The starting design is a 64-residue minibinder set against flavodoxin from Bacteroidales. All structures here are computed, and whether a change helps or hurts binding is a prediction that no measurement has confirmed.

Target sequence: MKKIGIFYGSTTGTTLEVAQEIAKCLDVKPEDVHDVASVSPSSVAGYDMVILGASTWGAGDLQEDMATFIDGLQALDLENKEVAIFGCGDESMSDTFCNSVGEIYHRLHDTHAMFIAPFNNDGYNYQHSDSNVHGLIVGLCIDNVNHPEMTSDRVKKWCDVIKEEIV

Starting binder sequence: GPTKEEVDALQARTRAAIEARQDERGERVLERISAEWAGVEDTAEMRETAGRRFAYLLEKVLAR

Computed backbone of the complex, before any changes:
């Protein structure tokens, strides 16, 4: 099976909680769950697949630790890496819901990464999300603020998609 | 990345192989990714990302 690393950028701990749920679903060991503030972008080299996750901050901005980490990744050739994306947002910030997912996707486009595990935003109510790229929601969006009851099921279903796509 | 036409041809070959092998898992994967791909706008950006992914998964199923 492919070796999976989870890399998260979290200011308030919400994104870490989601990263830990994903790790549990995918049997990713704690040592392979990384706070991007504490590791270098070169750490991705040890993994066949990386899962990148960050909250949406301020006026739709990517969480700052992840933004710095992505600066380092943009310079790499990731052609042999599978990349899955998740993000945490708040649907009441209705014009920028989980924009972090779209930003990670777009900023890594020129790395040639193999983006995997698009998903859906069924059940959320918002006006706009950068996670929708030309008709495809390019990763997992989570709203623990307004819909904490939806999170566990959404994570499990997303992880099932990942398992089918990487085997 | 592959064009929509190239992906459609690969889908057809993959479906035929799934049917010949009675590959139930391959069928679930094909149905899911085909529905995703049908909604994607055919742009150069999406061919280089989503299209590459879709062709990659189709070839994995085909090779089984």
């Amino acid at each position: 099976m492919k070796k999976i690393g989870i890399f998260y950028g979290s200011t308030t701990g919400t994104t870490l909680e989601v990263a830990q749920e994903i790790a549990k679903c995918l049997d990713v060991k704690p040592e392979d769950v990384h706070d991007v503030a504490s590791v270098s972008p070169s750490s991705v080299a040890g993994y066949d697949m990386v899962i990148l996750g960050a909250s949406t901050w301020g006026a739709g901005d990517l969480q700052e630790d992840m933004a710095t980490f992505i600066d380092g990744l943009q310079a790499l050739d990731l052609e042999n890496k599978e990349v899955a994306i998740f993000g945490c947002g708040d649907e009441s910030m209705s014009d920028t819901f989980c924009n972090s997912v779209g930003e990670i996707y777009h900023r890594l486009h020129d790395t040639h990464a193999m983006f995997i595990a698009p998903f859906n935003n069924d059940g959320y109510n918002y006006q706009h999300s950068d996670s929708n790229v030309h008709g495809l929601i390019v990763g997992l969006c989570i709203d623990n603020v307004n819909h904490p009851e939806m999170t566990s099921d959404r994570v499990k279903k997303w992880c099932d998609v990942i398992k089918e796509e990487i085997v | 990345g592959p064009t929509k036409e190239e992906v459609d041809a690969l889908q057809a070959r993959t479906r035929a192989a799934i049917e010949a092998r009675q590959d139930e898992r391959g069928e679930r994967v094909l149905e899911r990714i085909s529905a995703e791909w049908a909604g994607v706008e055919d742009t150069a950006e999406m061919r280089e990302t989503a299209g590459r992914r879709f062709a990659y998964l189709l070839e994995k199923v085909l090779a089984r």

The binder meets the target mainly through its second and third helices. On helix 2, R28 and R32 form salt bridges with the target's E164, and R32 also pairs with E165. In the connecting loop, binder V40 rests on target L136 and E41 holds H134. Helix 3 runs from target Y105, H109 and H134, past M114 and F115, to K2, E82 and V167, with binder R53 making another salt bridge to E165.

The first mutant is E41->D. Binder E41 lies against target H134 and hydrogen bonds to it, including backbone to backbone. In the E41->D variant, the predicted interaction with the target is preserved, and the starting design remains the running best. The shorter D41 keeps no lasting contact, while binder K60 gains a salt bridge to target E82. The hold on H134 may be dispensable, or offset elsewhere.

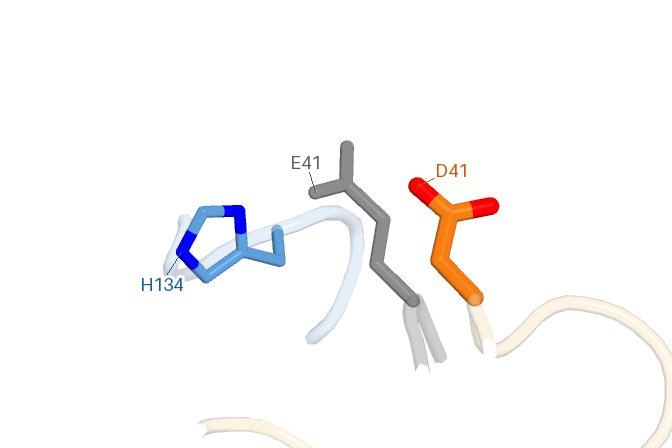
Binder E41->D near target H134, with the old side chain in gray, the new one in orange and target residues in blue. Dashes in these pictures mark polar contacts in a single prediction; some don't hold up in repeat predictions, and the text doesn't count them.

E41->L puts a hydrophobic side chain at the same spot beside target H134. Compared with the running best, it is predicted to leave affinity about the same, and it is not kept. The complex cannot be placed reliably, so the contacts of L41 are unknown. Both results suggest that the glutamate itself is not essential.

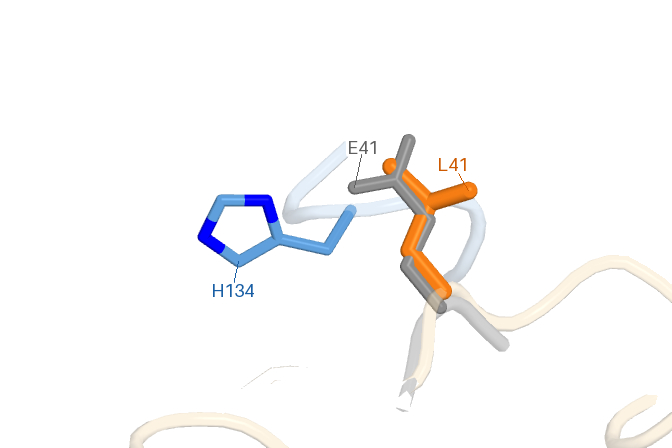
Binder E41->L beside target H134.

R32->N and E41->N come together. Binder R32 lies on target V161 and pairs with E164 and E165, while E41 holds H134. For predicted binding, the combination is detrimental and is dropped. The modelled pose is uncertain. Since position 41 tolerates other replacements, the loss of an arginine between acidic residues is the likelier cause, though neither change is isolated.

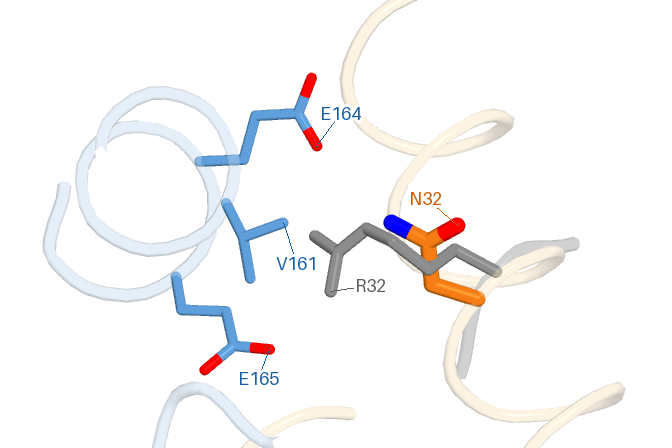
Binder R32->N with target V161, E164 and E165.

K60->Y replaces a binder lysine that hydrogen bonds to the backbone of target V167 but sits near the like-charged K2. The binder with K60->Y is predicted to match the running best, which stays in place. Y60 leans on V167. Relief from repulsion and the new packing may roughly balance the lost hydrogen bond.

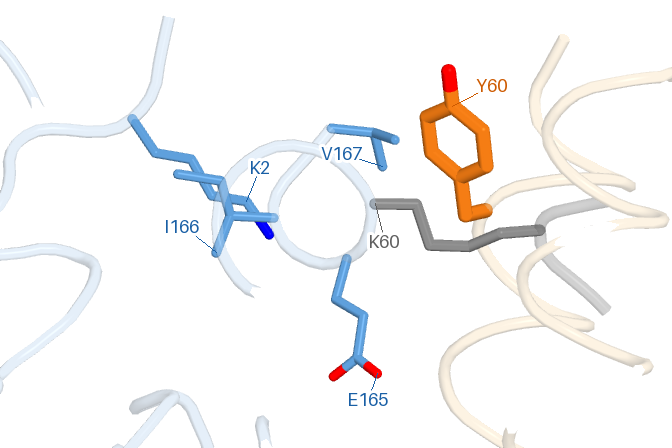
Binder K60->Y with target K2, E165, I166 and V167.

E36->N changes a helix 2 glutamate that sits close to the target's E165, also negative. In this variant, the computed interaction is strengthened, and it becomes the running best. N36 settles against target P118 and L136, and binder R53 gains a salt bridge to E82 and contact with M114 and I116. Removing an acid from beside an acidic patch probably relieves repulsion and lets the helices seat differently. Subsequent mutants carry N36.

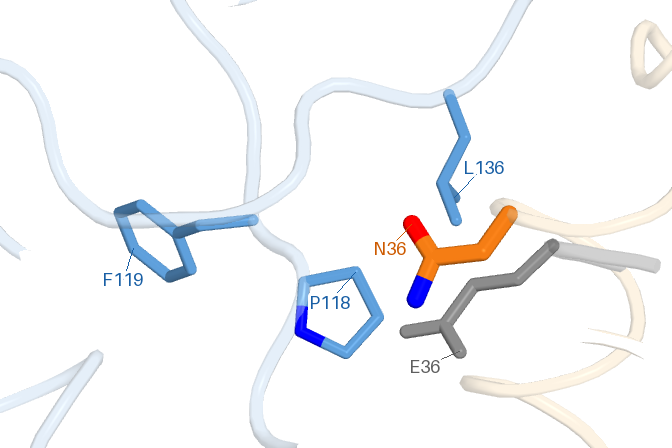
Binder E36->N with target P118, F119 and L136.

The next mutant pairs R32->Y with T43->Q. Binder R32 now rests on target V161 and E164 and pairs with E165, and T43, in the loop, touches H134. Compared with the running best, the pair is predicted to reduce affinity sharply and is discarded. No dependable pose emerges. Tyrosine cannot supply the arginine's positive charge, which may matter, but Q43 could share the blame.

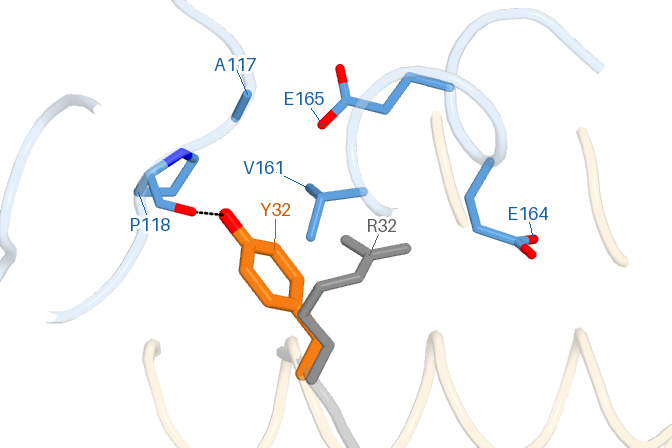
Binder R32->Y with target P118, V161, E164 and E165.

E41->R is combined with R53->N. Binder E41 holds target H134. R53 bridges E82 and E165, hydrogen bonds to the E165 backbone and lies across M114 and I116. For modelled binding, the combination is strongly detrimental and is not kept. R41 only grazes H134. N53 touches target F115 and hydrogen bonds to its backbone, but the salt bridges at this position are gone. A short neutral side chain seems a poor substitute for R53, although R41 may contribute.

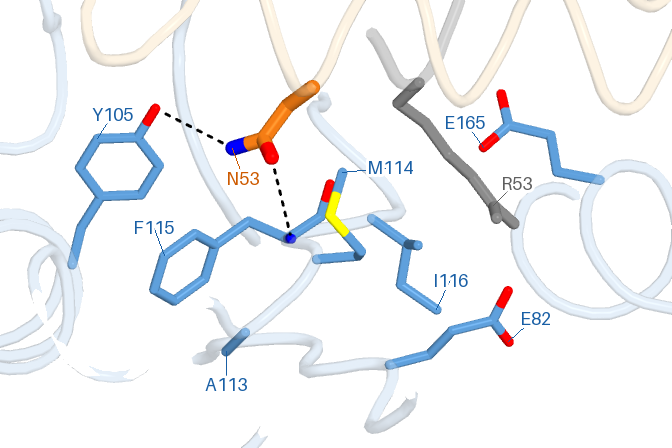
Binder R53->N with target E82, M114, F115, I116 and E165.

R28->I removes a binder salt bridge to target E164. The binder with R28->I is expected to perform about as well as the running best, which is retained. I28 lies against E164, and binder V29 picks up contact with target V167. Nonpolar packing may make up for this particular charge pair.

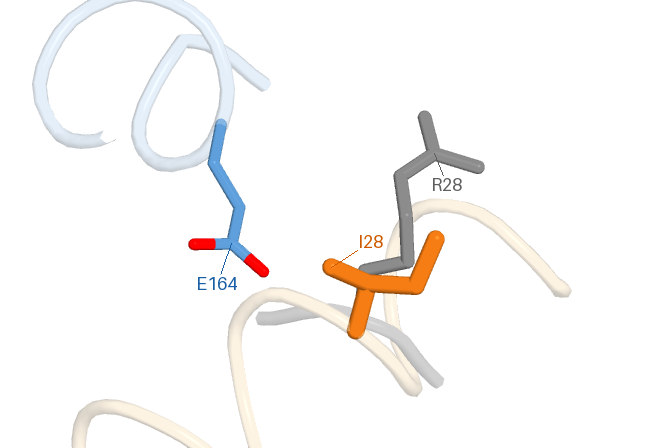
Binder R28->I beside target E164, with the old binder laid onto the new pose.

M46->F alters a helix 3 methionine nestled against target V133, H134 and L136. In the M46->F variant, the predicted interaction is greatly weakened, and the replacement is dropped. The pose is too uncertain to read contacts from. Plausibly, a flexible methionine can follow the shape of this loop where a rigid, wider ring cannot.

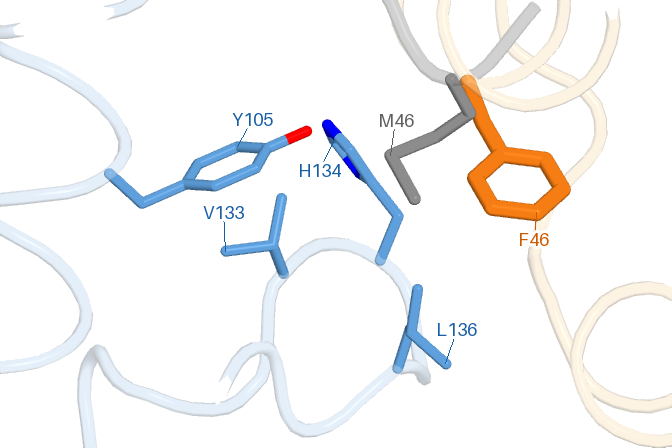
Binder M46->F with target Y105, V133, H134 and L136.

E45->P and K60->R are tried together. Binder E45 hydrogen bonds to target Y105 and H134 and rests on H109, whereas K60 now just brushes V167. Compared with the running best, the pair is predicted to reduce affinity and is set aside. R60 touches V167 and hydrogen bonds to the backbones of E165 and V167, but P45 makes only faint contact with Y105 and H109. Proline lacks a polar side chain and can distort a helix, making it the likelier culprit.

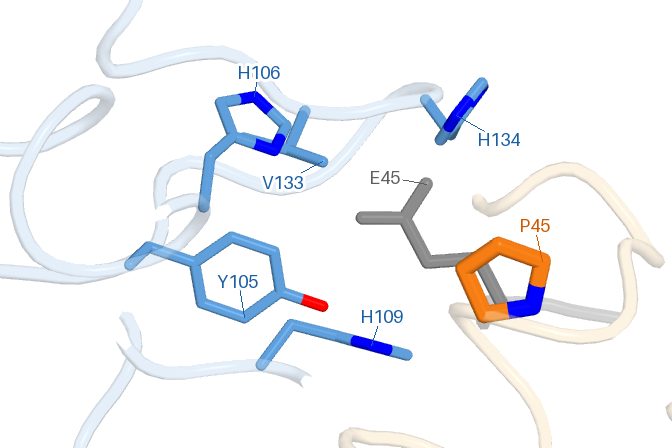
Binder E45->P with target Y105, H106, H109 and H134.

V29->G comes with E41->R. Binder V29 lightly touches target E164, and E41 holds H134. For predicted binding, the combination is detrimental, so the running best stands. G29 makes no persistent contact, while R41 keeps the backbone hydrogen bond and packing with H134. Glycine may loosen helix 2, but R41 has appeared only in mutants that fare worse and cannot be cleared.

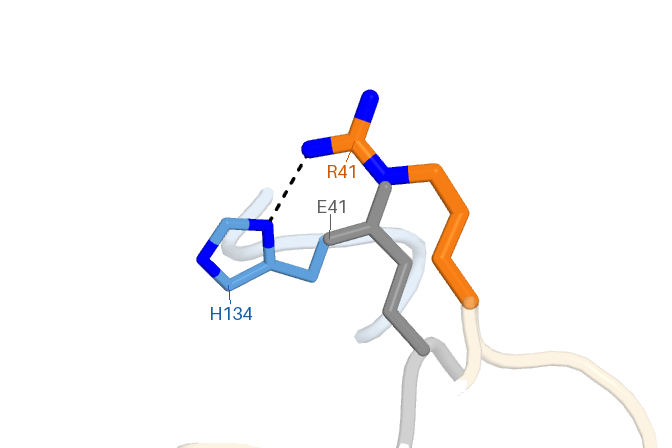
Binder E41->R beside target H134.

E45->Q removes the charge from the binder residue that meets target Y105, H109 and H134, while preserving its length. The binder with E45->Q is predicted to match the running best and is not carried forward. Q45 still rests on H109 and hydrogen bonds to H134, with H106 replacing Y105 as a partner. Hydrogen bonding appears to matter more here than charge.

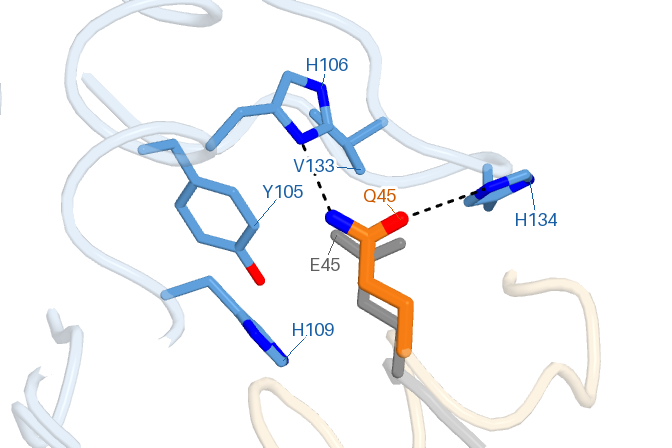
Binder E45->Q with target Y105, H106, H109 and H134.

R32->L and E41->L replace the binder arginine that meets target V161, E164 and E165 and the glutamate that holds H134. In this variant, the computed interaction is weakened, and the pair is dropped. L32 touches only E164, L41 has no stable partner, and binder R53 loses its salt bridge to target E82. E41->L alone was neutral in the starting design, so the missing charge at position 32 is the more probable cause.

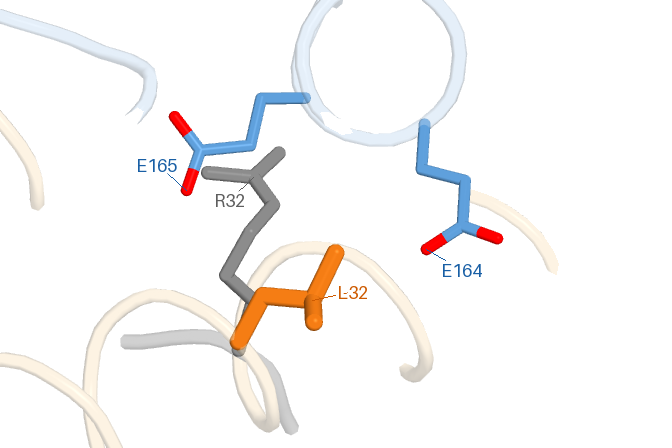
Binder R32->L with target E164 and E165, the old binder laid onto the new pose.

A50->L enlarges a helix 3 residue that only skims target L136. Compared with the running best, it is predicted to lower affinity and is not kept. L50 does reach L136, but binder M46 loses its own contact there. The leucine seems to crowd out a neighbor that was already well placed.

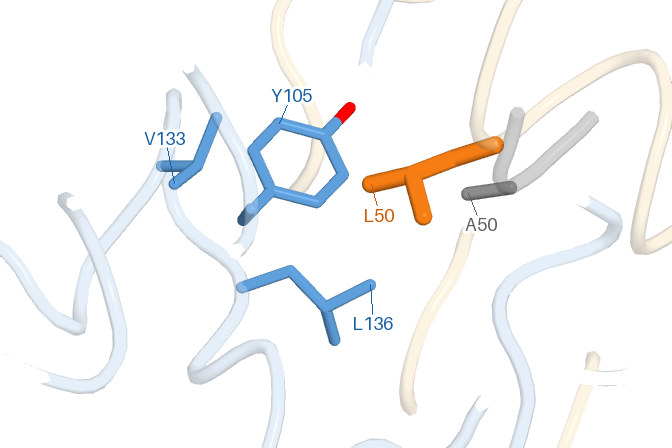
Binder A50->L with target Y105, V133 and L136.

R53->K keeps the positive charge on the binder residue that bridges target E82 and E165 and covers M114 and I116. For predicted binding, R53->K is strongly detrimental, and it is discarded. The model gives no trustworthy pose. Charge alone appears insufficient: arginine's broad guanidinium group can engage several partners at once, which neither lysine nor asparagine can readily reproduce.

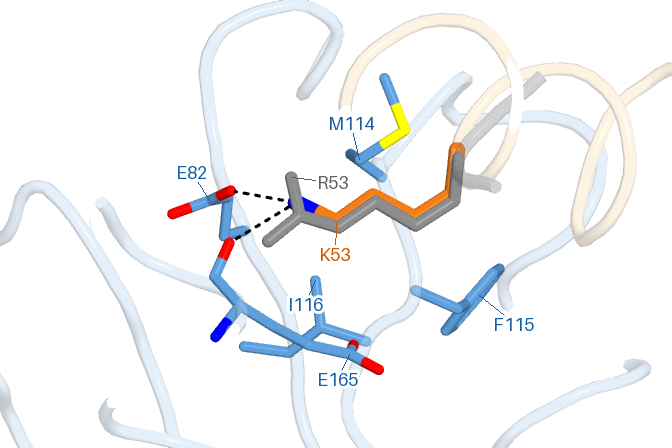
Binder R53->K with target E82, M114, F115, I116 and E165.

I33->M and Y56->R change binder residues on helices 2 and 3, neither of which has a steady target contact in the running best. The binder with both is predicted to outbind the running best by a wide margin and takes its place. M33 remains off the target. R56 forms a salt bridge with target E82, as does binder K60, although both lie near the positive K2. Pairing with E82 probably outweighs that repulsion, but an indirect effect of M33 cannot be excluded.

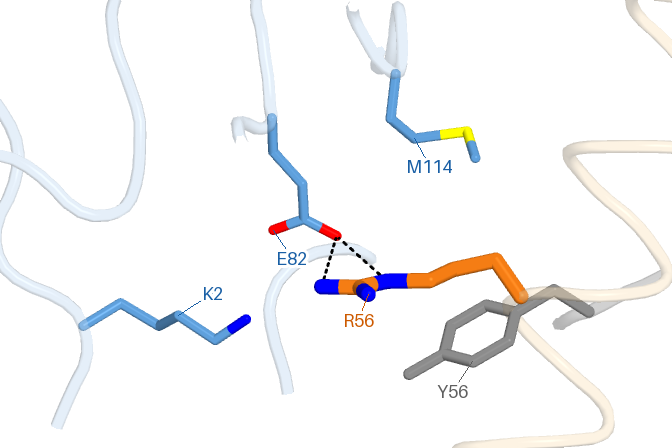
Binder Y56->R with target K2, E82 and M114.

Q22->G and T49->Y are added to that design. Binder Q22 sits in a loop with no regular target contact, and T49 hydrogen bonds to target Y105. In this variant, the predicted interaction is strengthened, and it becomes the running best. G22 likewise stays clear of the target. Y49 lies against target F115 and L136 and hydrogen bonds to the F115 backbone, while binder E45 regains its hold on H134. A ring that covers hydrophobic surface and anchors its hydroxyl is a plausible explanation, though G22 is not tested separately.

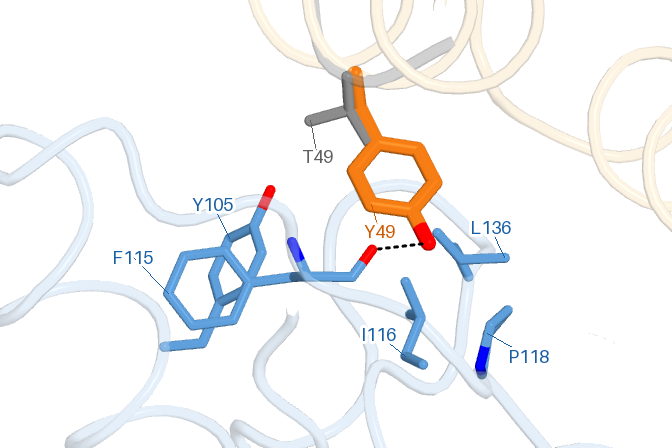
Binder T49->Y with target Y105, F115, I116, P118 and L136.

The best design overall carries Q22->G, I33->M, E36->N, T49->Y and Y56->R. It has a confidently modelled interface and is predicted to bind far better than the start.

Final binder sequence: GPTKEEVDALQARTRAAIEARGDERGERVLERMSANWAGVEDTAEMREYAGRRFARLLEKVLAR

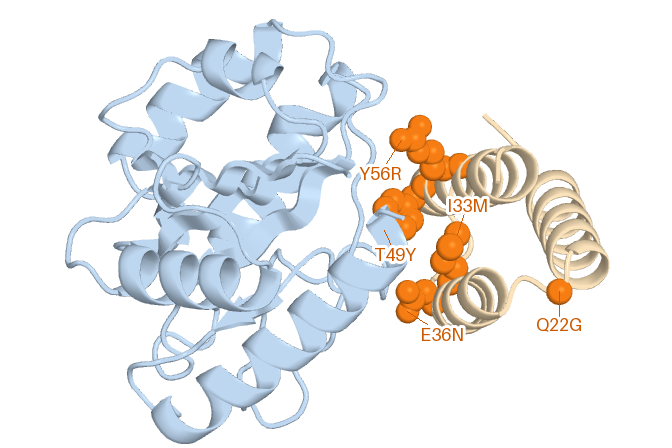
The whole final complex, with the target in pale blue, the binder in pale orange and side chains that differ from the start as orange spheres.

Against this target, the predictions favor positive side chains facing the acidic E82, E164 and E165. Arginine at binder position 53 has the clearest support, while R32 and R56 are supported by paired replacements. Nearby position 36 does better with neutral asparagine than with glutamate. At the target's hydrophobic patch around F115 and L136, the predictions favor a flexible methionine at binder position 46, a small residue at 50 and, probably, tyrosine at 49. Position 45 suits a long polar side chain, charged or not, that can hydrogen bond to target H134. Positions 28, 41 and 60 tolerate the single replacements tried. The computed results argue against shortening or neutralizing R32 and R53 and against extra bulk at 46 or 50, and, less firmly, against proline at 45 or glycine at 29 within the helices.